Q: The target is an NADPH-dependent FMN reductase-like domain-containing protein: MAQLSALALVCTLSPSPTPSSSETMARHVLAELEKHDVRTSSVRVVDYDVAPGVATDMGGGDQWPELRRQVLAADVVVIASPIWLGHPASVTQRVLERLNAESSETDDQGRPILYGKVGLVAVVGNEDGAHKVTADVMQGLNDVGFTLPAQGGTYWVGEAMQKVDYQDLEGIPEIVATTTANAARNAAHLARTLREVEYPAP

The starting nanobody, numbered sequentially, is: DVQLVESGGGLVQPGGSLRLSCAASESIVGLYPMAWYRQGPGEQRELVAVILTTDKALYADSVKGRFTISRDNAKNMVYLLMSNLRPEDTAVYYCNRMYTGPWGQGTQVTVSS

Here is the predicted structure of the unmutated complex.
Amino acid sequence: MAQLSALALVCTLSPSPTPSSSETMARHVLAELEKHDVRTSSVRVVDYDVAPGVATDMGGGDQWPELRRQVLAADVVVIASPIWLGHPASVTQRVLERLNAESSETDDQGRPILYGKVGLVAVVGNEDGAHKVTADVMQGLNDVGFTLPAQGGTYWVGEAMQKVDYQDLEGIPEIVATTTANAARNAAHLARTLREVEYPAP
Amino acid sequence: DVQLVESGGGLVQPGGSLRLSCAASESIVGLYPMAWYRQGPGEQRELVAVILTTDKALYADSVKGRFTISRDNAKNMVYLLMSNLRPEDTAVYYCNRMYTGPWGQGTQVTVSS
Repeated sequence: MAQLSALALVCTLSPSPTPSSSETMARHVLAELEKHDVRTSSVRVVDYDVAPGVATDMGGGDQWPELRRQVLAADVVVIASPIWLGHPASVTQRVLERLNAESSETDDQGRPILYGKVGLVAVVGNEDGAHKVTADVMQGLNDVGFTLPAQGGTYWVGEAMQKVDYQDLEGIPEIVATTTANAARNAAHLARTLREVEYPAP
Repeated sequence: DVQLVESGGGLVQPGGSLRLSCAASESIVGLYPMAWYRQGPGEQRELVAVILTTDKALYADSVKGRFTISRDNAKNMVYLLMSNLRPEDTAVYYCNRMYTGPWGQGTQVTVSS
């Protein structure tokens, strides 16, 4: 296995190709990962019919299995979420619930199947709540087997009534650029390390 | 790293058609959503079409009914069939997975009378 890969799950509420600040922030994280020789891709989750449930396939037209395939192929997974009412978007929570099915899946060595994967969280909104969303998503990712790097979150919060969204900015704010670069560097380091020295089998 | 090479652009009259092609250096076309973007003079790059791994296609309002995205997984190719072209479709067209850079050189489409 030569090159690491990363997948962004963009949890915005509008389907492609509607512009999205969460997608814009995800692209910035992926661009920083590319500097560390990580191949990247993204999906907007609402472009798929993701049924509620806690199994790997809920049947009946559930398209989570296709997103699951992409998650399992990635070494780094970025969860990009807006803030709504102080919480992760409903799409973000749906992704976490669907990932819970992996808690009972194991590899050939008996390790939980998500062990060795690194999680990153990118949060964007125009209201307070970035750290709460980050904490909720990090806990969910860790519970299902992801490893979180040091400083593995980045966020931008605009002000209500300013009529400026992250996607409207002329460039990356310097603080966001710094935290994004730190998160990507540490995620790539950690993912490479976990590929070389795997978690022990239970 | 994956290389993406766009081709098939050119000069065309309003109302005309072109088929753009995108060749990927690795077998990725069936594994990820693939997209066409365009960038007109002095404009930001915009997403115009997406084909999901489920074969569902999504289009920007400005091109719906005129453009068709498709792919051939065996040949590792993505296509954009553009019909009923308008002067505002003039742009450099890029193919990629749904992420920022690196970008290929793109292929120029010019629609003028």

A: All structures and binding effects here are computed, and only experiments could confirm them.

Q: What does T54I/M98Y do? Binder Thr54 rests on target Tyr48, while Met98 grazes target Ser16, Glu23 and Ser42.

A: It is predicted to be neutral, so the starting design remains the incumbent. Ile54 also reaches target Gln63 and Glu66, and Tyr98 hydrogen-bonds to Ser16 and Glu23, yet these contacts bring no net gain.

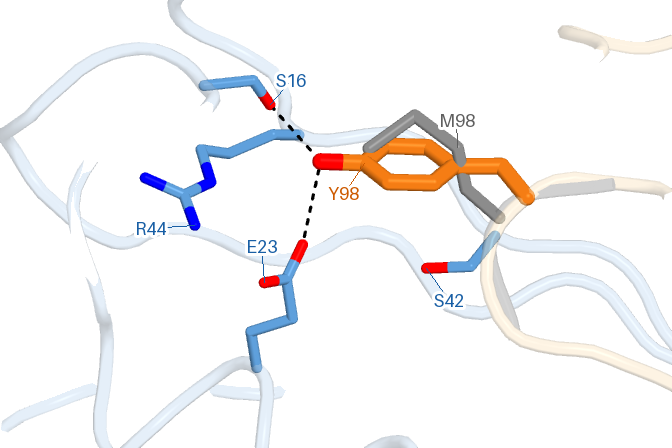
M98Y with target Ser16, Glu23 and Ser42 in blue, the old side chain gray and the new one orange. These views use one predicted model apiece and draw its polar contacts as dashes; the discussion ignores those that don't recur across predictions.

Q: And K56R/Y99F? Binder Lys56 lightly touches target Asp47, and Tyr99 brushes target Arg27.

A: Predicted affinity falls sharply. Both substitutions are conservative, but the mutant has no reliable pose to explain the loss.

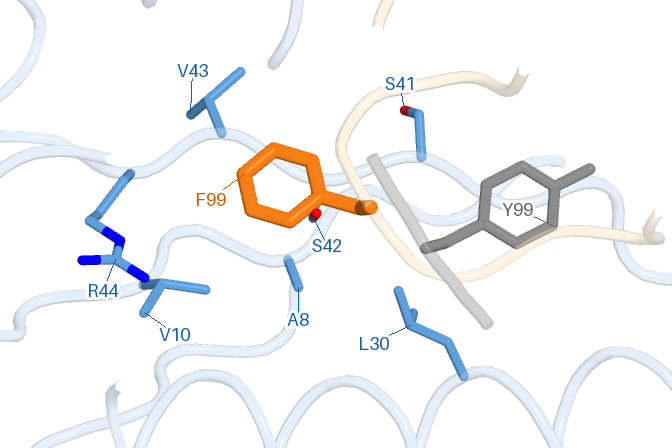
Y99F overlaid on the incumbent's pose, with target Leu30, Ser42 and Arg44.

Q: What about M98N/T100Y? Binder Met98 skims target Ser16, Glu23 and Ser42, and Thr100 skims Arg27 and Glu34.

A: This is predicted to weaken binding greatly. No dependable complex emerges, so neither substitution can be singled out.

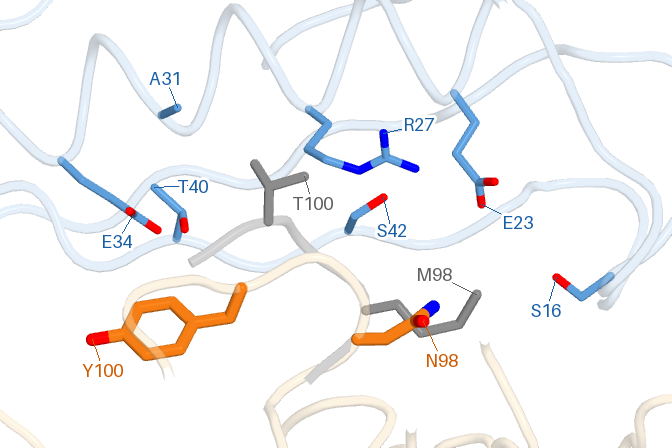
M98N/T100Y with target Glu23, Arg27 and Glu34.

Q: How does P33D/L58K fare? Binder Pro33 sits against target Val43, and Leu58 against target Ser16 and Asp47.

A: Predicted affinity rises sharply, making this the incumbent. Asp33 packs against and hydrogen-bonds to target Tyr48, which also gains a bond to binder Thr53's backbone. Lys58 keeps leucine's contacts and adds a salt bridge to target Asp47. Better polar pairing probably helps, though the credit cannot be divided.

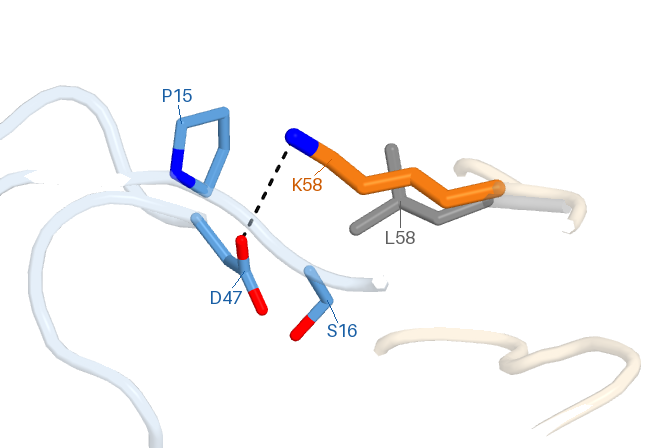
L58K with target Pro15, Ser16 and Asp47.

Q: What follows from L52R/G101A? Binder Leu52 lies against target Asp47 and Tyr48, and Gly101 grazes target Glu34 and Thr40.

A: Predicted affinity is much lower, and the pose is uncertain. Arginine may fit leucine's space poorly, or the loop may need glycine's flexibility.

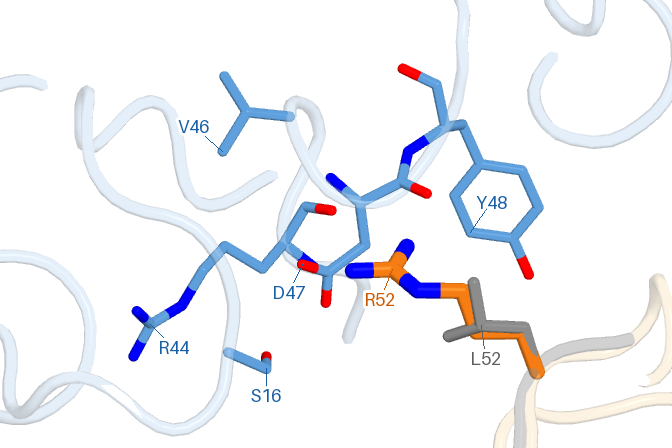
L52R overlaid on the incumbent's pose, with target Asp47 and Tyr48.

Q: And T54I/Y99W? Binder Thr54 touches target Tyr48, and Tyr99 now leans on target Glu23.

A: The modelled interface improves, and this mutant becomes the incumbent. Ile54 extends to target Gln63 and Glu66, while Trp99 hydrogen-bonds to Glu23 and covers both it and Arg27. Binder Asp1 loses a hydrogen bond to target Gln3, and Lys58 loses its salt bridge. Since T54I was earlier part of a neutral pair, the broad indole ring is the likelier contributor.

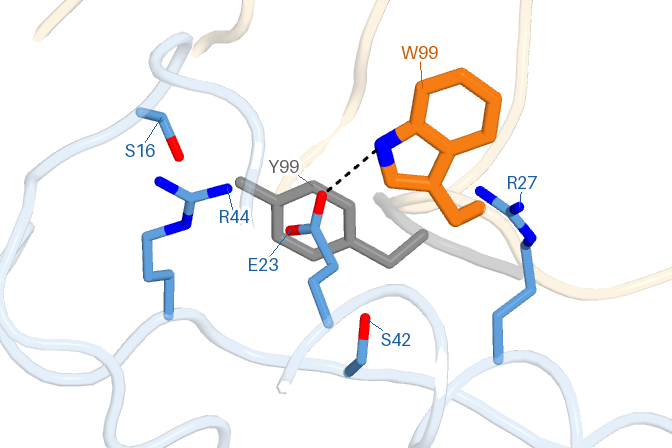
Y99W with target Glu23 and Arg27.

Q: What about I54T/K58F? Binder Ile54 contacts target Tyr48, Gln63 and Glu66, and Lys58 contacts target Ser16 and Asp47.

A: Predicted affinity hardly moves, so the incumbent stays. Thr54 keeps only target Tyr48, while Phe58 packs where lysine did. Position 58 apparently can manage without a charge here.

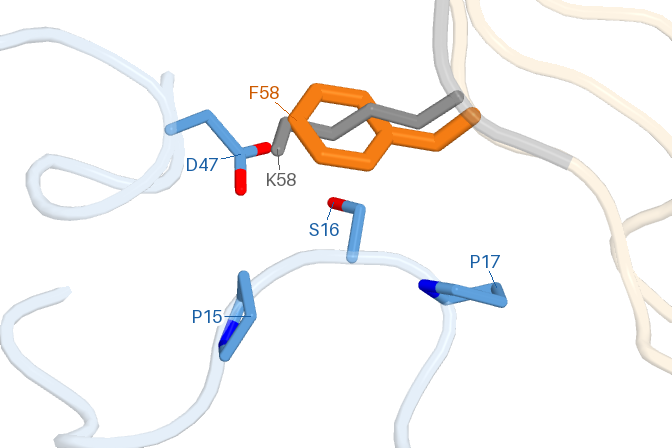
K58F with target Ser16 and Asp47.

Q: How about L31Y/D33Y? Binder Leu31's backbone hydrogen-bonds to target Arg69, and Asp33 bonds to and rests on target Tyr48.

A: The pair is predicted to be strongly deleterious. No convincing pose is found, though two added rings could plausibly crowd CDR1.

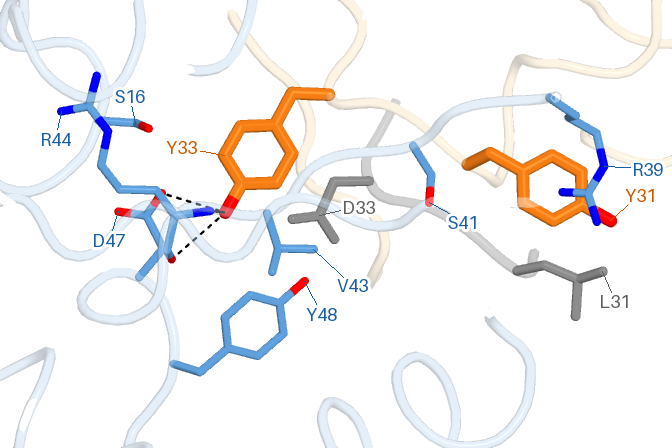
L31Y/D33Y with target Val43, Arg44 and Tyr48.

Q: And D33F/K58N? Binder Asp33 hydrogen-bonds to target Tyr48, and Lys58 lies along target Ser16 and Asp47.

A: Predicted affinity drops steeply, with no trustworthy pose. A ring at 33 may be too large, but Asn58 could also be responsible.

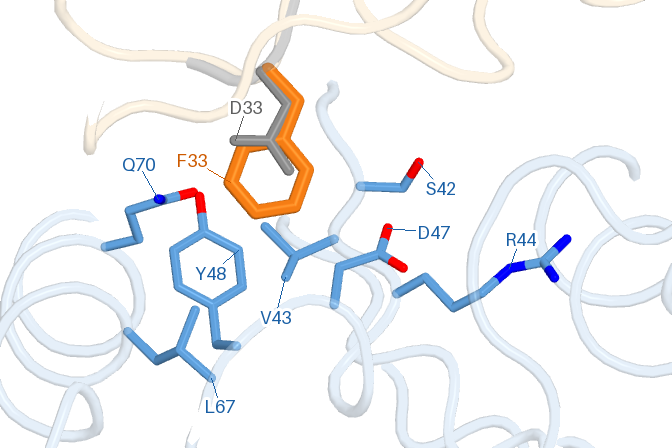
D33F overlaid on the incumbent's pose, with target Val43, Asp47 and Tyr48.

Q: What does Y32F/D33E do? Binder Tyr32 rests on target Ser41, and Asp33 engages target Tyr48.

A: The modelled interface deteriorates badly. Phe32 still meets target Ser41, and Glu33 keeps the Tyr48 bond and touches Val43, but its charge comes close to target Asp47. Binder Trp99 also loses its bond to target Glu23. Repulsion from the longer acid is a plausible cause.

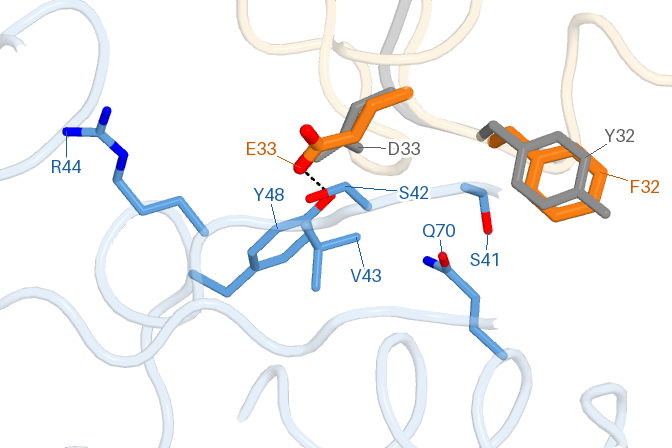
Y32F/D33E with target Ser41, Val43 and Tyr48.

Q: What of K58R/Y59L? Binder Lys58 contacts target Ser16 and Asp47, and Tyr59 just reaches target Pro17.

A: The mutant is predicted to be neutral and is not kept. Arg58 adds target Pro15, a salt bridge to Asp47 and a hydrogen bond to that residue's backbone. Leu59 stays peripheral, and binder Arg97 settles against target Arg39. The richer contacts do not explain the flat result.

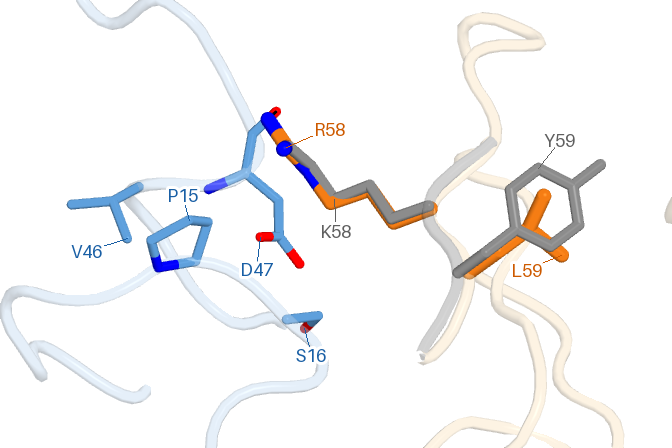
K58R/Y59L with target Pro15, Ser16 and Asp47.

Q: And Y59P/T100I? Binder Tyr59 brushes target Pro17, and Thr100 now packs against target Thr40 and Ser41.

A: Predicted affinity is lower. Pro59 remains marginal and Ile100 only skims target Glu34 and Thr40, although binder Lys58 regains its salt bridge. Proline may strain the backbone, or isoleucine may fit poorly.

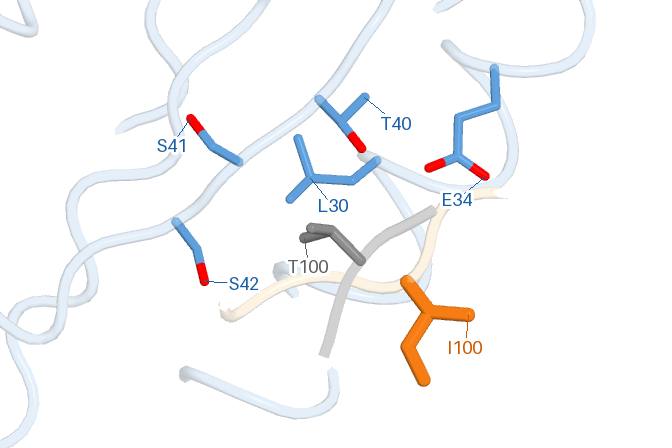
T100I with target Glu34, Thr40 and Ser41.

Q: How does L52F/T100L fare? Binder Leu52 touches target Asp47 and Tyr48, and Thr100 touches target Thr40 and Ser41.

A: It is predicted to weaken binding considerably. Both new residues keep those partners, but binder Thr53 loses its backbone bond to target Tyr48, and Lys58 trades packing on target Asp47 for a salt bridge. Extra bulk may displace CDR2.

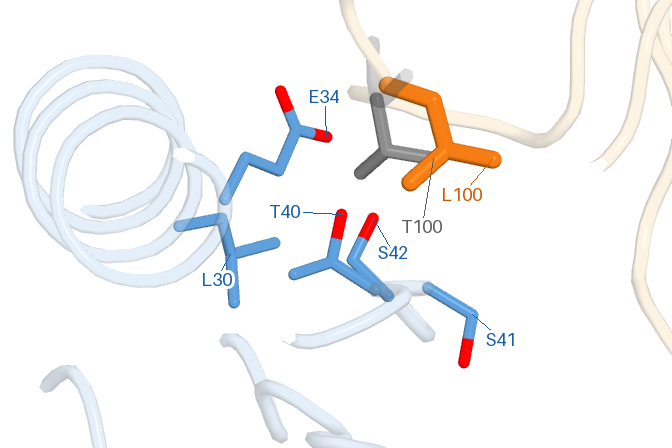
T100L with target Thr40 and Ser41.

Q: What about A57T/T100A? Binder Ala57 has no lasting target contact, while Thr100 sits on target Thr40 and Ser41.

A: This is predicted to be beneficial and becomes the incumbent. Thr57 stays clear of the target, Ala100 only grazes target Glu34 and Thr40, and binder Lys58 recovers its salt bridge to target Asp47. That bridge also returns in losing mutants, so it cannot be the whole explanation. A smaller residue at 100 may ease the fit, though Thr57 could act indirectly.

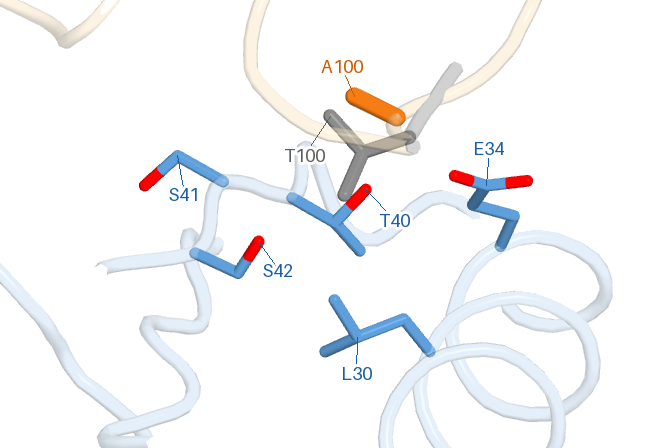
T100A with target Glu34, Thr40 and Ser41.

Q: And D55G/A100S? Binder Asp55 makes no persistent contact, and Ala100 skims target Glu34 and Thr40.

A: Predicted affinity is essentially unchanged, and the incumbent stands. Gly55 remains out of contact, while Ser100 hydrogen-bonds to target Thr40's backbone and side chain. Those bonds may merely replace bonds to water.

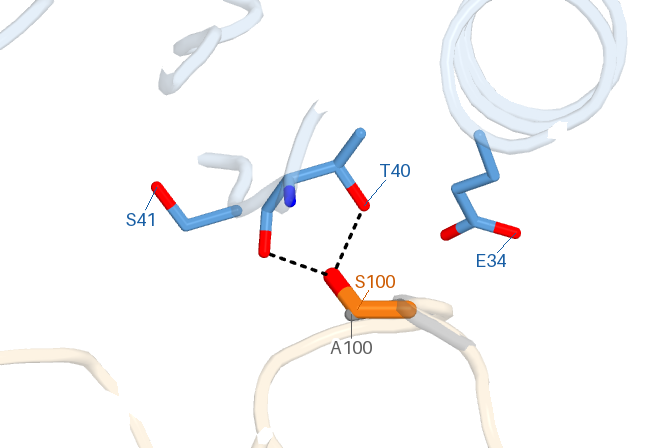
A100S with target Glu34 and Thr40.

Q: What does L52M/R97Y do? Binder Leu52 rests on target Asp47 and Tyr48, and Arg97 bonds to target Thr40's backbone, close to the like-charged Arg39.

A: Predicted affinity falls a long way. Met52 keeps leucine's partners and Tyr97 packs against target Ser41. Binder Ala100 moves onto target Thr40 and Ser41, and Gly101's backbone bonds to Thr40, but Arg97's bond and Thr53's backbone bond to target Tyr48 disappear. Those losses may outweigh any relief from repulsion.

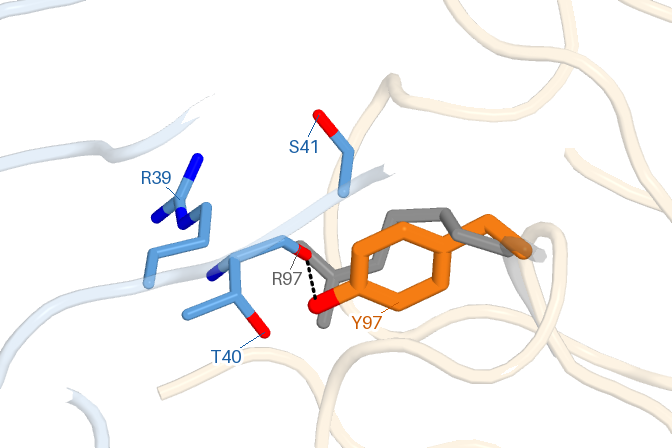
R97Y with target Arg39, Thr40 and Ser41.

Q: And T53L/K56F? Binder Thr53 hydrogen-bonds to target Tyr48 and Glu66, and Lys56 brushes target Asp47.

A: The modelled interface deteriorates. Leu53 keeps the backbone bond to target Tyr48 and packs against Glu66, but lacks the hydroxyl for side-chain bonds. Phe56 makes no stable contact, and binder Lys58's salt bridge breaks. The lost polar contacts probably account for it.

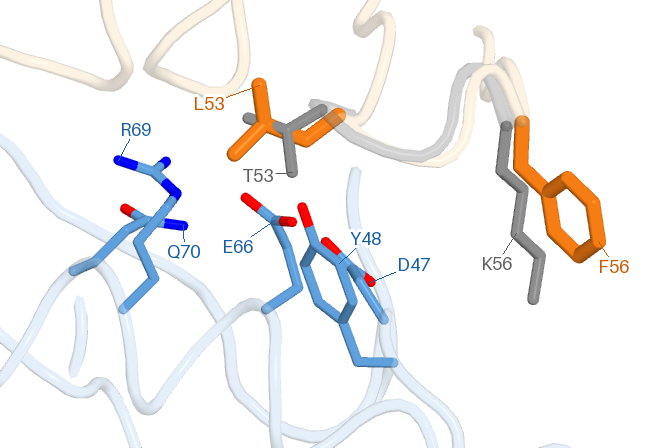
T53L/K56F with target Asp47, Tyr48 and Glu66.

Q: Which design comes out best overall?

A: The one carrying P33D/T54I/A57T/L58K/Y99W/T100A, with a confidently modelled interface and predicted affinity far higher than the start's: DVQLVESGGGLVQPGGSLRLSCAASESIVGLYDMAWYRQGPGEQRELVAVILTIDKTKYADSVKGRFTISRDNAKNMVYLLMSNLRPEDTAVYYCNRMWAGPWGQGTQVTVSS

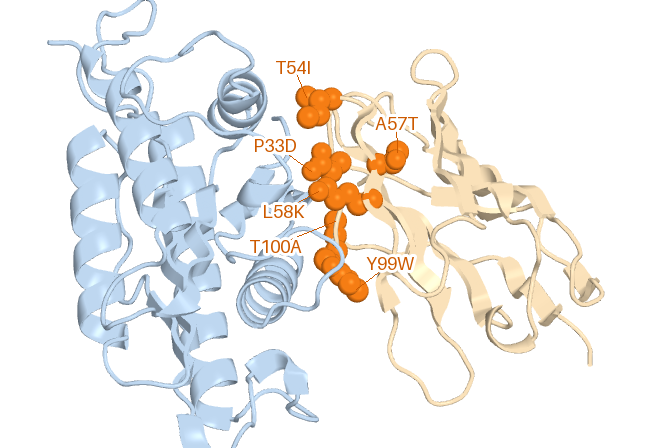
The final complex, target pale blue and binder pale orange, with side chains that differ from the start as orange spheres.

Q: What does this target want from a binder?

A: The predictions favor surrounding target Tyr48 with a short acid at binder position 33, leucine at 52, a hydroxyl at 53 that also reaches target Glu66, and isoleucine or threonine at 54. Position 58 suits a long or broad side chain against target Ser16 and Asp47, with lysine, arginine and phenylalanine all appearing workable.

In CDR3, they favor tryptophan at 99 over target Glu23 and Arg27, arginine at 97 bonding to target Thr40's backbone, and a small residue at 100. Binder Glu26 also pairs with target Arg39, and Leu31's backbone with Arg69, both as at the start.

The predictions argue against rings or a longer acid at 33, replacing Leu52, removing Thr53's hydroxyl and adding bulk at 100. Because the substitutions come in pairs, each preference is an inference.